# Fitting a helical minibinder to a loop and its flanking strands

How do you grip a surface that mixes greasy side chains with exposed polar backbone? Valines and a phenylalanine invite nonpolar cover, but any backbone group that loses its water needs a new hydrogen-bond partner. That is the problem at this site on a nonstructural protein from unclassified Microviridae.

Target sequence: MIMNIYAIRDTKSGFLSPTLDVSHEVSRRNFEHAFMVASGESLFFTHAEDYSLYCLGSYDTESGVITPNVVPEFIMNAPRKE

Starting 66-residue minibinder: QSSKEVIAEFNEIAKRAVASRSRKEILELFRELIEVYEGSEAEEEVEKTFEGAEELFERLIARAPQ

Predicted structure:
Amino acid sequence: MIMNIYAIRDTKSGFLSPTLDVSHEVSRRNFEHAFMVASGESLFFTHAEDYSLYCLGSYDTESGVITPNVVPEFIMNAPRKE
Amino acid sequence: QSSKEVIAEFNEIAKRAVASRSRKEILELFRELIEVYEGSEAEEEVEKTFEGAEELFERLIARAPQ
């Protein structure tokens, strides 16, 4: 099975710890949800504009092979407060 | 064409640039990257990915021997 490798990019600190999801749609939903539930002093709540989601490559769960994107693929910006 | 095909082309061009030790070749590949972006029907969808590719090329050019 081929999964995709995603990471949130913080413009201030770089790419955060990567995660695996089966598709861009699933990753978008999870990413949006993390910002929807953020509150208070969370940087996701107070500094949402610093964050974006990228796909870094793919992972084959049968072989263990990681295939990186030479250029990370931009997926979306974090949802923002106006 | 589709943003996936455009992004795949960005990655192919970038892959050749990473493997190159020629500043001249890297500059020619950078021009190809820009032409793919400007000629695409998906400019808005791939703009941010293209910006990442530009950053990569600028770093490759800065480190390349003459």

Every structure and binding effect here is computed, not measured.

At the start, the binder's helix 1 sets Ile7 against target Glu73 and Ala14 against target Val70, while its Asn11 hydrogen-bonds to the backbone of target Val70 and Val71. On binder helix 3, Ala53 meets Val71, Lys48 lies against target Phe74, and Thr49 bonds to that residue's backbone. All swaps are in the binder, and each trial builds on the best design so far, the baseline.

## Trial 1: V6T, N11E, K48E, L56I

Predicted binding after these swaps is better than at the start, so they become the baseline. Glu11 keeps the backbone bonds and adds contact with target Asn69. Ile56, on helix 3, rests against both target valines, which leucine only grazes. Glu48 stays on Phe74, Thr6 is outside the interface, and binder Glu44 now meets Phe74 and bonds to target Asn77. No single swap can take the credit.

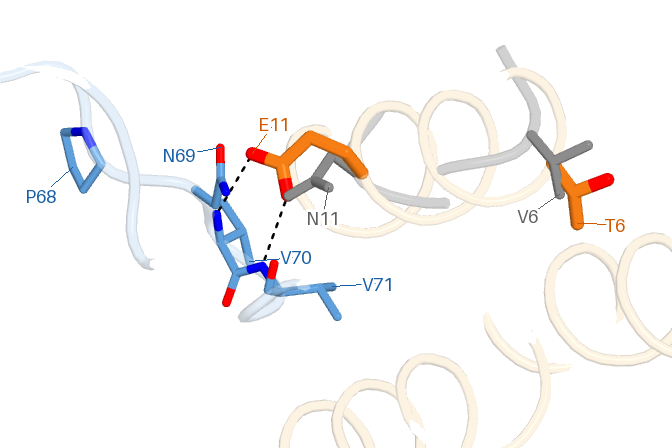
N11E and V6T with target Pro68 to Val71, showing old side chains in gray, new ones in orange and target residues in blue. The close-ups each come from a single predicted structure, whose polar contacts are dashed; some don't hold up in repeat predictions, and the text doesn't count them.

## Trial 2: F10I, E11Q, K15L

With these helix 1 swaps, predicted affinity drops sharply, and the binder cannot be placed reliably. In the baseline, Phe10 and Lys15 only brush the target valines, so changing the hydrogen-bonding Glu11 is a plausible cause.

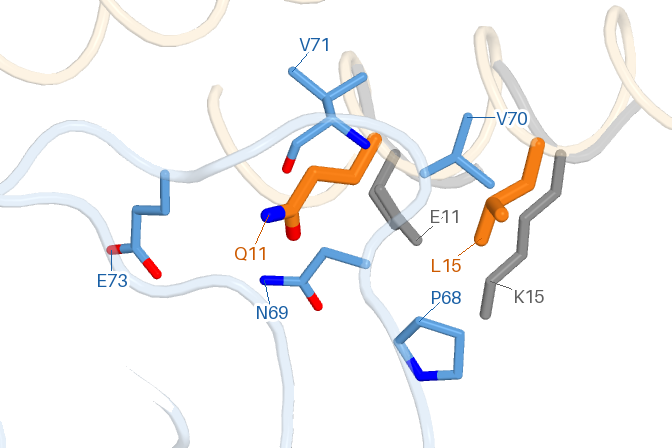
E11Q and K15L overlaid on the baseline pose, with target Pro68 to Val71 and Glu73.

## Trial 3: A14Y, T49V

This pair seems strongly unfavorable to modelled binding, leaving no trustworthy complex. Tyrosine may be too large for Ala14's place against target Val70. Valine mimics Thr49's shape but lacks the hydroxyl for bonding to the Phe74 backbone.

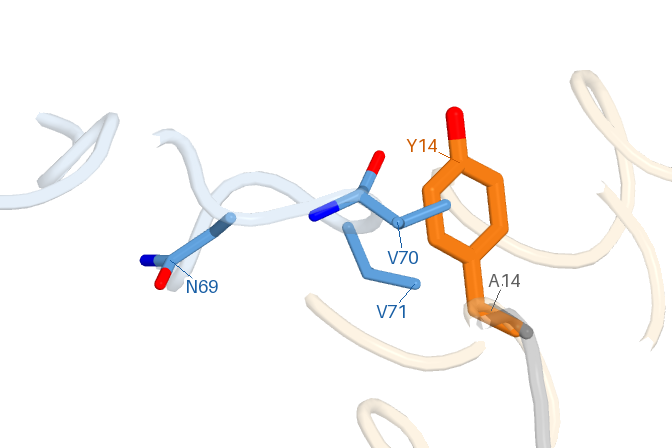
A14Y overlaid on the baseline pose, with target Asn69 to Val71.

## Trial 4: E11Q, I56V

What these swaps produce is much weaker predicted binding. Gln11 keeps the backbone bonds but shifts its packing from target Val70 to Val71, while binder Lys15 settles against Val70. The shorter Val56 hardly reaches either valine. Lost charge or thinner nonpolar cover could be responsible.

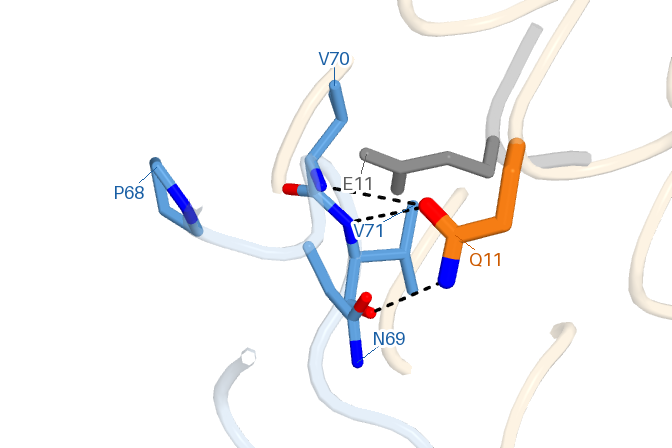
E11Q with target Pro68 to Val71.

## Trial 5: E11R, A14I

Computed binding by this variant trails the baseline badly, with no dependable pose. Arginine cannot accept hydrogen bonds from the target loop as glutamate can, and branched isoleucine may crowd Val70 where alanine fits.

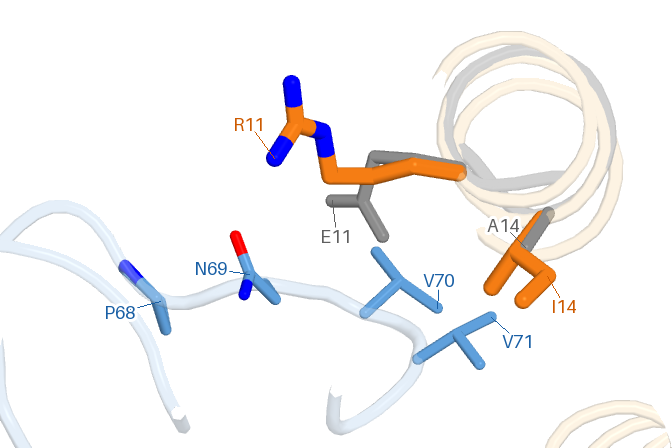
E11R and A14I overlaid on the baseline pose, with target Pro68 to Val71.

## Trial 6: L27K, E41G

Predicted binding after this pair is better, and both swaps carry forward. Neither position 27 in helix 2 nor position 41 in a loop holds a steady target contact, before or after. Binder Glu44 even loses its hold on Phe74 and Asn77, so the contacts don't explain the gain.

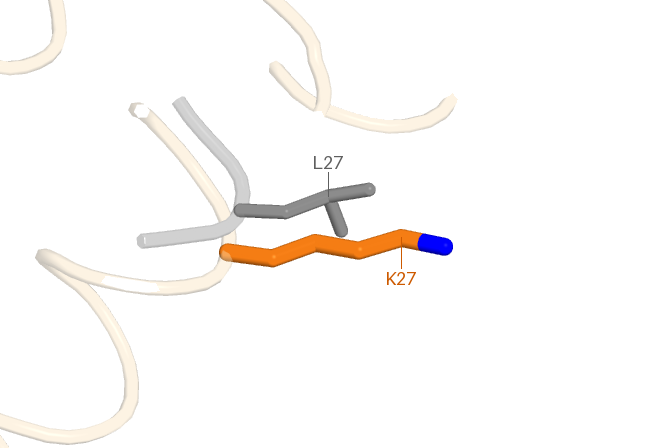
L27K, with no target residue close enough to draw.

## Trial 7: S22D, E45N

Where these swaps are made, expected affinity is roughly preserved, and the baseline stays. Loop position 22 remains off the interface. Asn45, on helix 3, newly grazes target Phe74, and binder Glu44 regains its contacts without evident benefit.

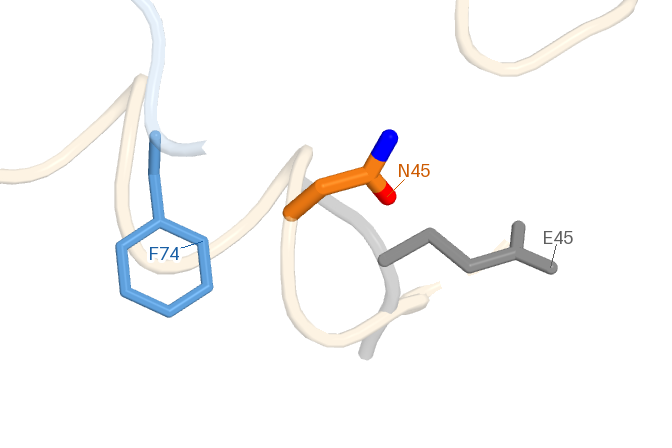
E45N with target Phe74.

## Trial 8: K15E, E48P, T49F, E55A

This set appears highly unfavorable to predicted binding, and the pose shifts. Phe49 lies against target Glu73, giving up threonine's bond to Phe74. Pro48 keeps the Phe74 contact and adds a backbone-to-backbone bond, though proline may strain helix 3.

Glu15 meets target Val70 and Ala55 reaches target Arg9, among other new contacts. Meanwhile binder Ile7 leaves Glu73, and Glu11 loses its Asn69 contact and its bond to Val70. The new contacts apparently cannot replace the old arrangement.

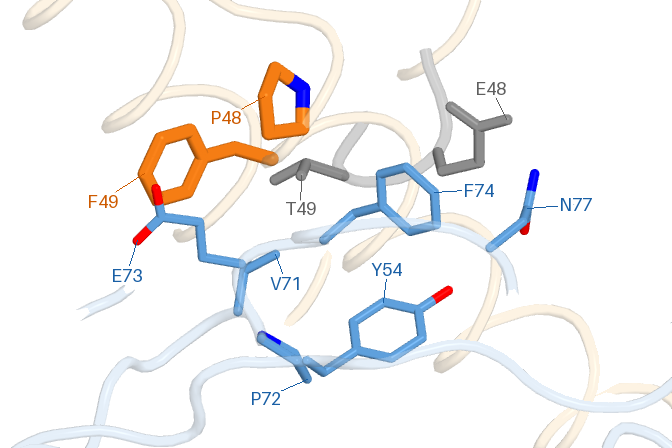
T49F and E48P with target Tyr54, Val71 to Phe74 and Asn77.

## Trial 9: E11D, E48D, A53V

These swaps yield far weaker modelled binding and no credible placement. Aspartate keeps glutamate's charge but is a carbon shorter, so it may fall short of the target loop from position 11 and of Phe74 from position 48. Val53 may also crowd target Val71.

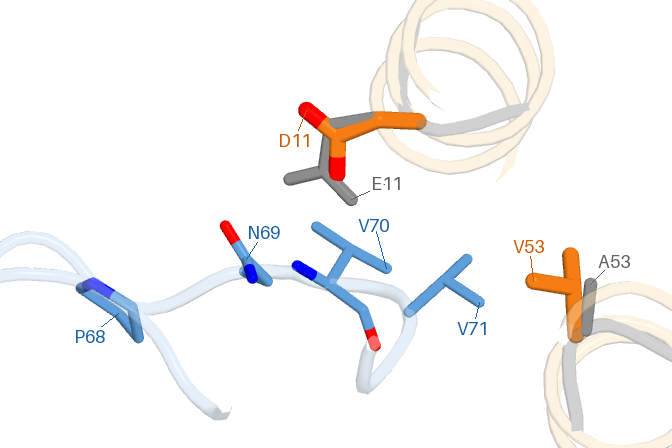
E11D and A53V overlaid on the baseline pose, with target Pro68 to Val71.

## Trial 10: F10W, E48Y

Predicted binding by this variant falls behind the baseline. Trp10 loses phenylalanine's faint touch on target Val71. Tyr48 extends the Phe74 contact to Asn77, and binder Glu44 engages both too. The cost may lie in accommodating tryptophan or in losing the charge at position 48.

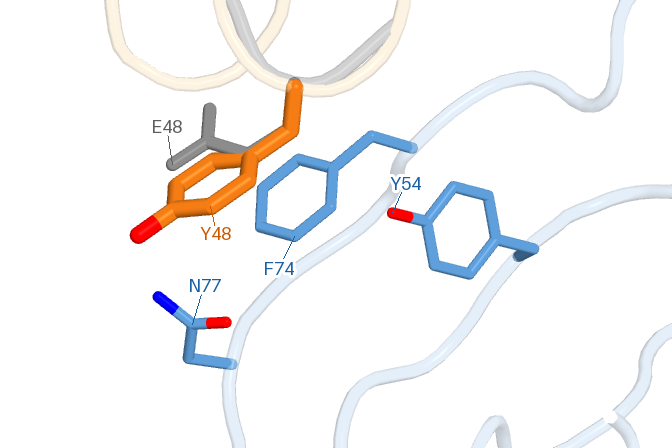
E48Y with target Tyr54, Phe74 and Asn77.

## Trial 11: E11Q, K15E

Computed binding after this pair is far worse than the baseline's. Gln11 again keeps the backbone bonds while trading Val70 packing for Val71. Glu15 skims Val70 as lysine does, and binder Glu44 recovers its contacts. If Glu11's charge matters, an acid one helical turn away seems no substitute.

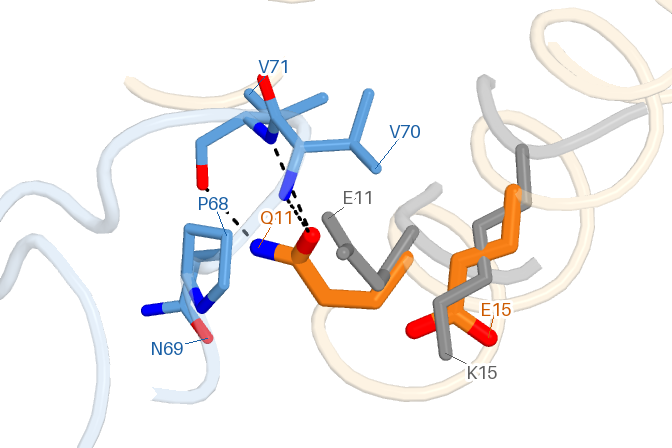
E11Q and K15E with target Pro68 to Val71.

## Trial 12: S22D, E45N, E54R

With these swaps, predicted affinity climbs, and all three join the baseline. As in trial 7, Asp22 stays off the target, Asn45 grazes Phe74, and Glu44 regains Phe74 and Asn77. The only sequence difference is E54R, which earns the credit in this background. Yet this helix 3 position has no lasting target contact before or after, so the mechanism is unclear.

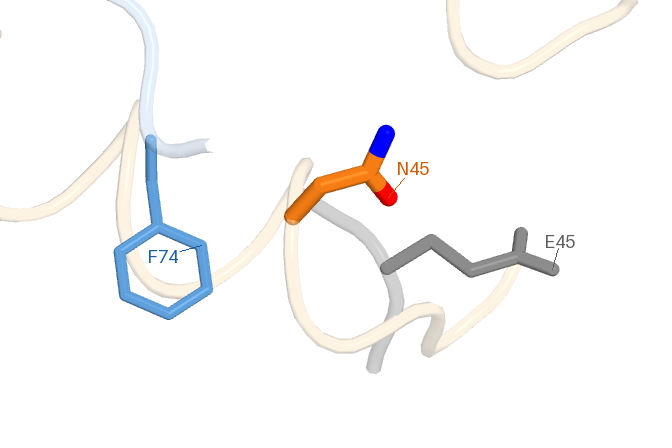
E45N beside target Phe74.

## Trial 13: E11N, N45S, E48K

This combination seems very unfavorable to modelled binding. Asn11 keeps the backbone bonds but leans on target Val71 instead of Val70, and binder Val18 loses the Val70 contact it has in the baseline. Ser45 and Lys48 meet Phe74 much as their predecessors do. Poorer cover of Val70 or the loss of two acids could explain it.

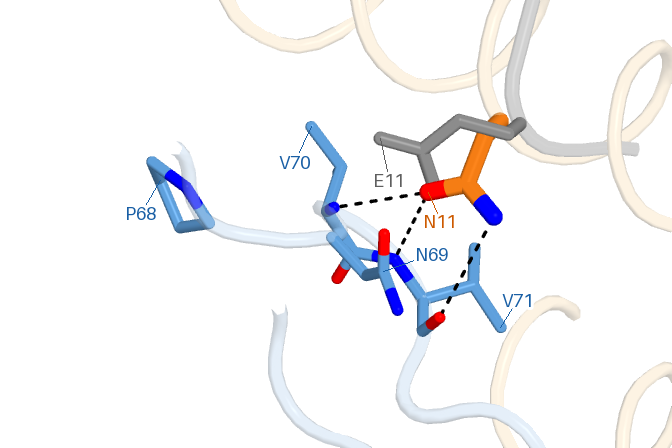
E11N with target Pro68 to Val71.

## Trial 14: A14S, N45G, E48Q, I56T

What this set produces is much weaker expected binding. Ser14 still meets target Val70, while Thr56 gives up isoleucine's Val71 contact and only skims Val70. Both bring hydroxyls to a nonpolar patch, probably a poor match. Gly45 and Gln48 preserve the Phe74 contacts, though glycine may loosen the helix.

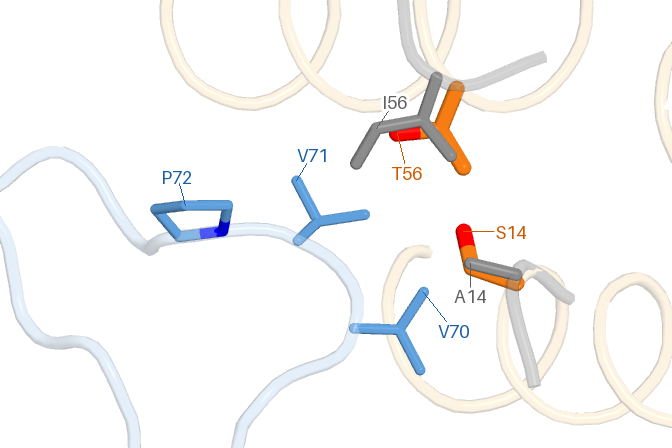
A14S and I56T with target Val70, Val71 and Pro72.

## Trial 15: I7R, K15Y

This variant's predicted binding lags far behind the baseline, with no reliable pose. Arginine near target Glu73 sounds attractive, but it sacrifices Ile7's compact nonpolar surface. Tyr15 adds a ring where lysine just brushes Val70. Either could disrupt the fit.

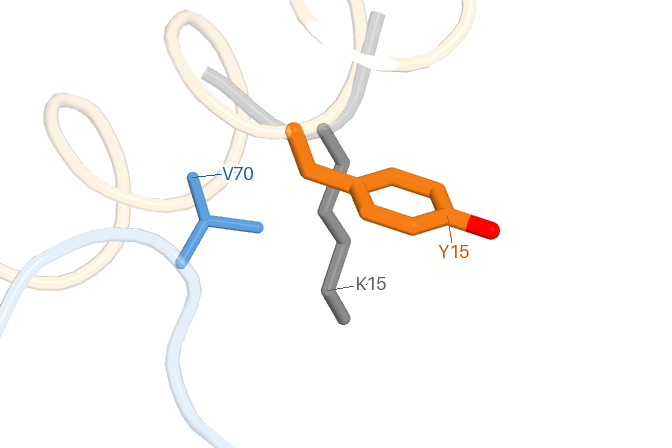
K15Y overlaid on the baseline pose, with target Val70.

## Trial 16: I7M, A14S, E44Q, E48D

Modelled binding after these swaps is far worse, and the binder's placement is uncertain. Each looks conservative, but together they alter residues facing target Glu73, Val70, Phe74 and Asn77. Small penalties in shape, polarity and reach may add up.

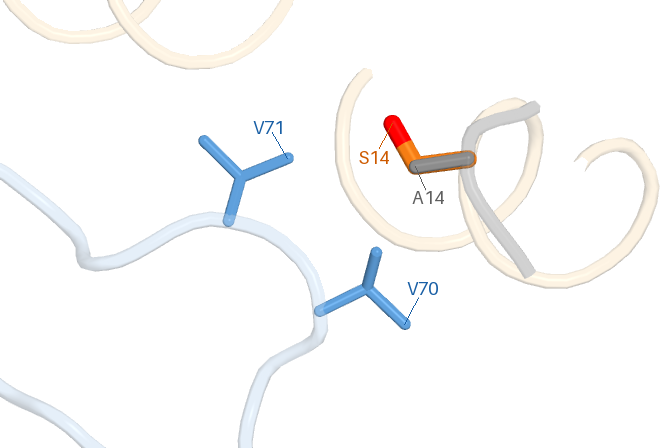
A14S with target Val70 and Val71.

## Trial 17: E11Q, N45D

Where this pair is introduced, predicted affinity falls steeply. Gln11 retains the backbone bonds but again moves its packing to target Val71, and binder Val18 loses Val70. Asp45 grazes Phe74 just as asparagine does, making position 11 the likelier cause.

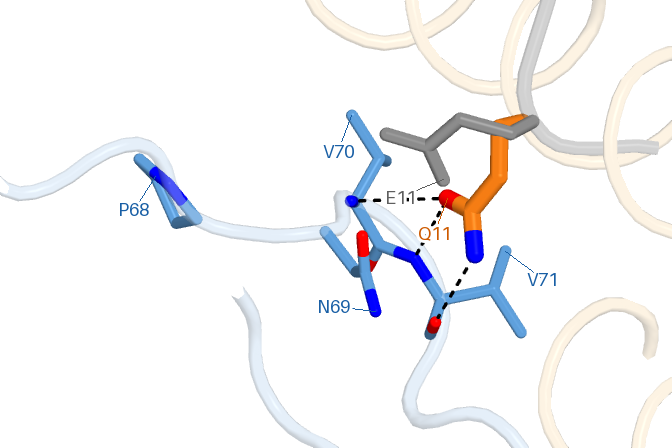
E11Q beside target Pro68 to Val71.

## The resulting design

The best design comes from trial 12 and carries V6T, N11E, S22D, L27K, E41G, E45N, K48E, E54R and L56I. Its predicted binding is far better than the starting design's, with a confidently modelled interface.

Final sequence: QSSKETIAEFEEIAKRAVASRDRKEIKELFRELIEVYEGSGAEENVEETFEGAREIFERLIARAPQ

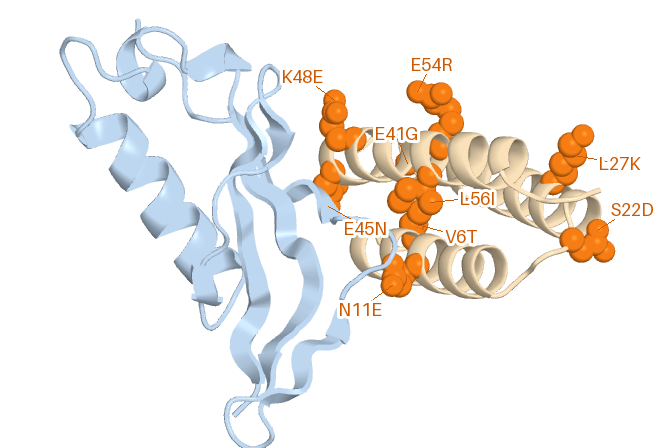
The final complex, with the target pale blue, the binder pale orange and side chains that differ from the start as orange spheres.

## What this target wants

The predictions favor glutamate at binder position 11, touching target Asn69 and Val70 and bonding to the backbone of Val70 and Val71. Charge and reach together probably suit this loop. Every variant replacing it with Gln, Asn, Asp or Arg fares far worse, although each also carries other swaps.

Around it, they favor compact nonpolar binder residues: Ala14 and Val18 on target Val70, Ala53 and Ile56 on Val71, and Ile7 against Glu73. At target Phe74, they favor Thr49's hydroxyl for the backbone and Glu48 alongside. Binder Glu44 also meets Phe74 and bonds to Asn77, though those contacts come and go without tracking the outcome.

The predictions argue against bulk at the two alanines, smaller or polar residues at position 56, shortening the interface glutamates, and removing the hydroxyl at position 49, all inferred from combined swaps. They also reward some changes outside the interface, while extra contacts alone do not guarantee a better design.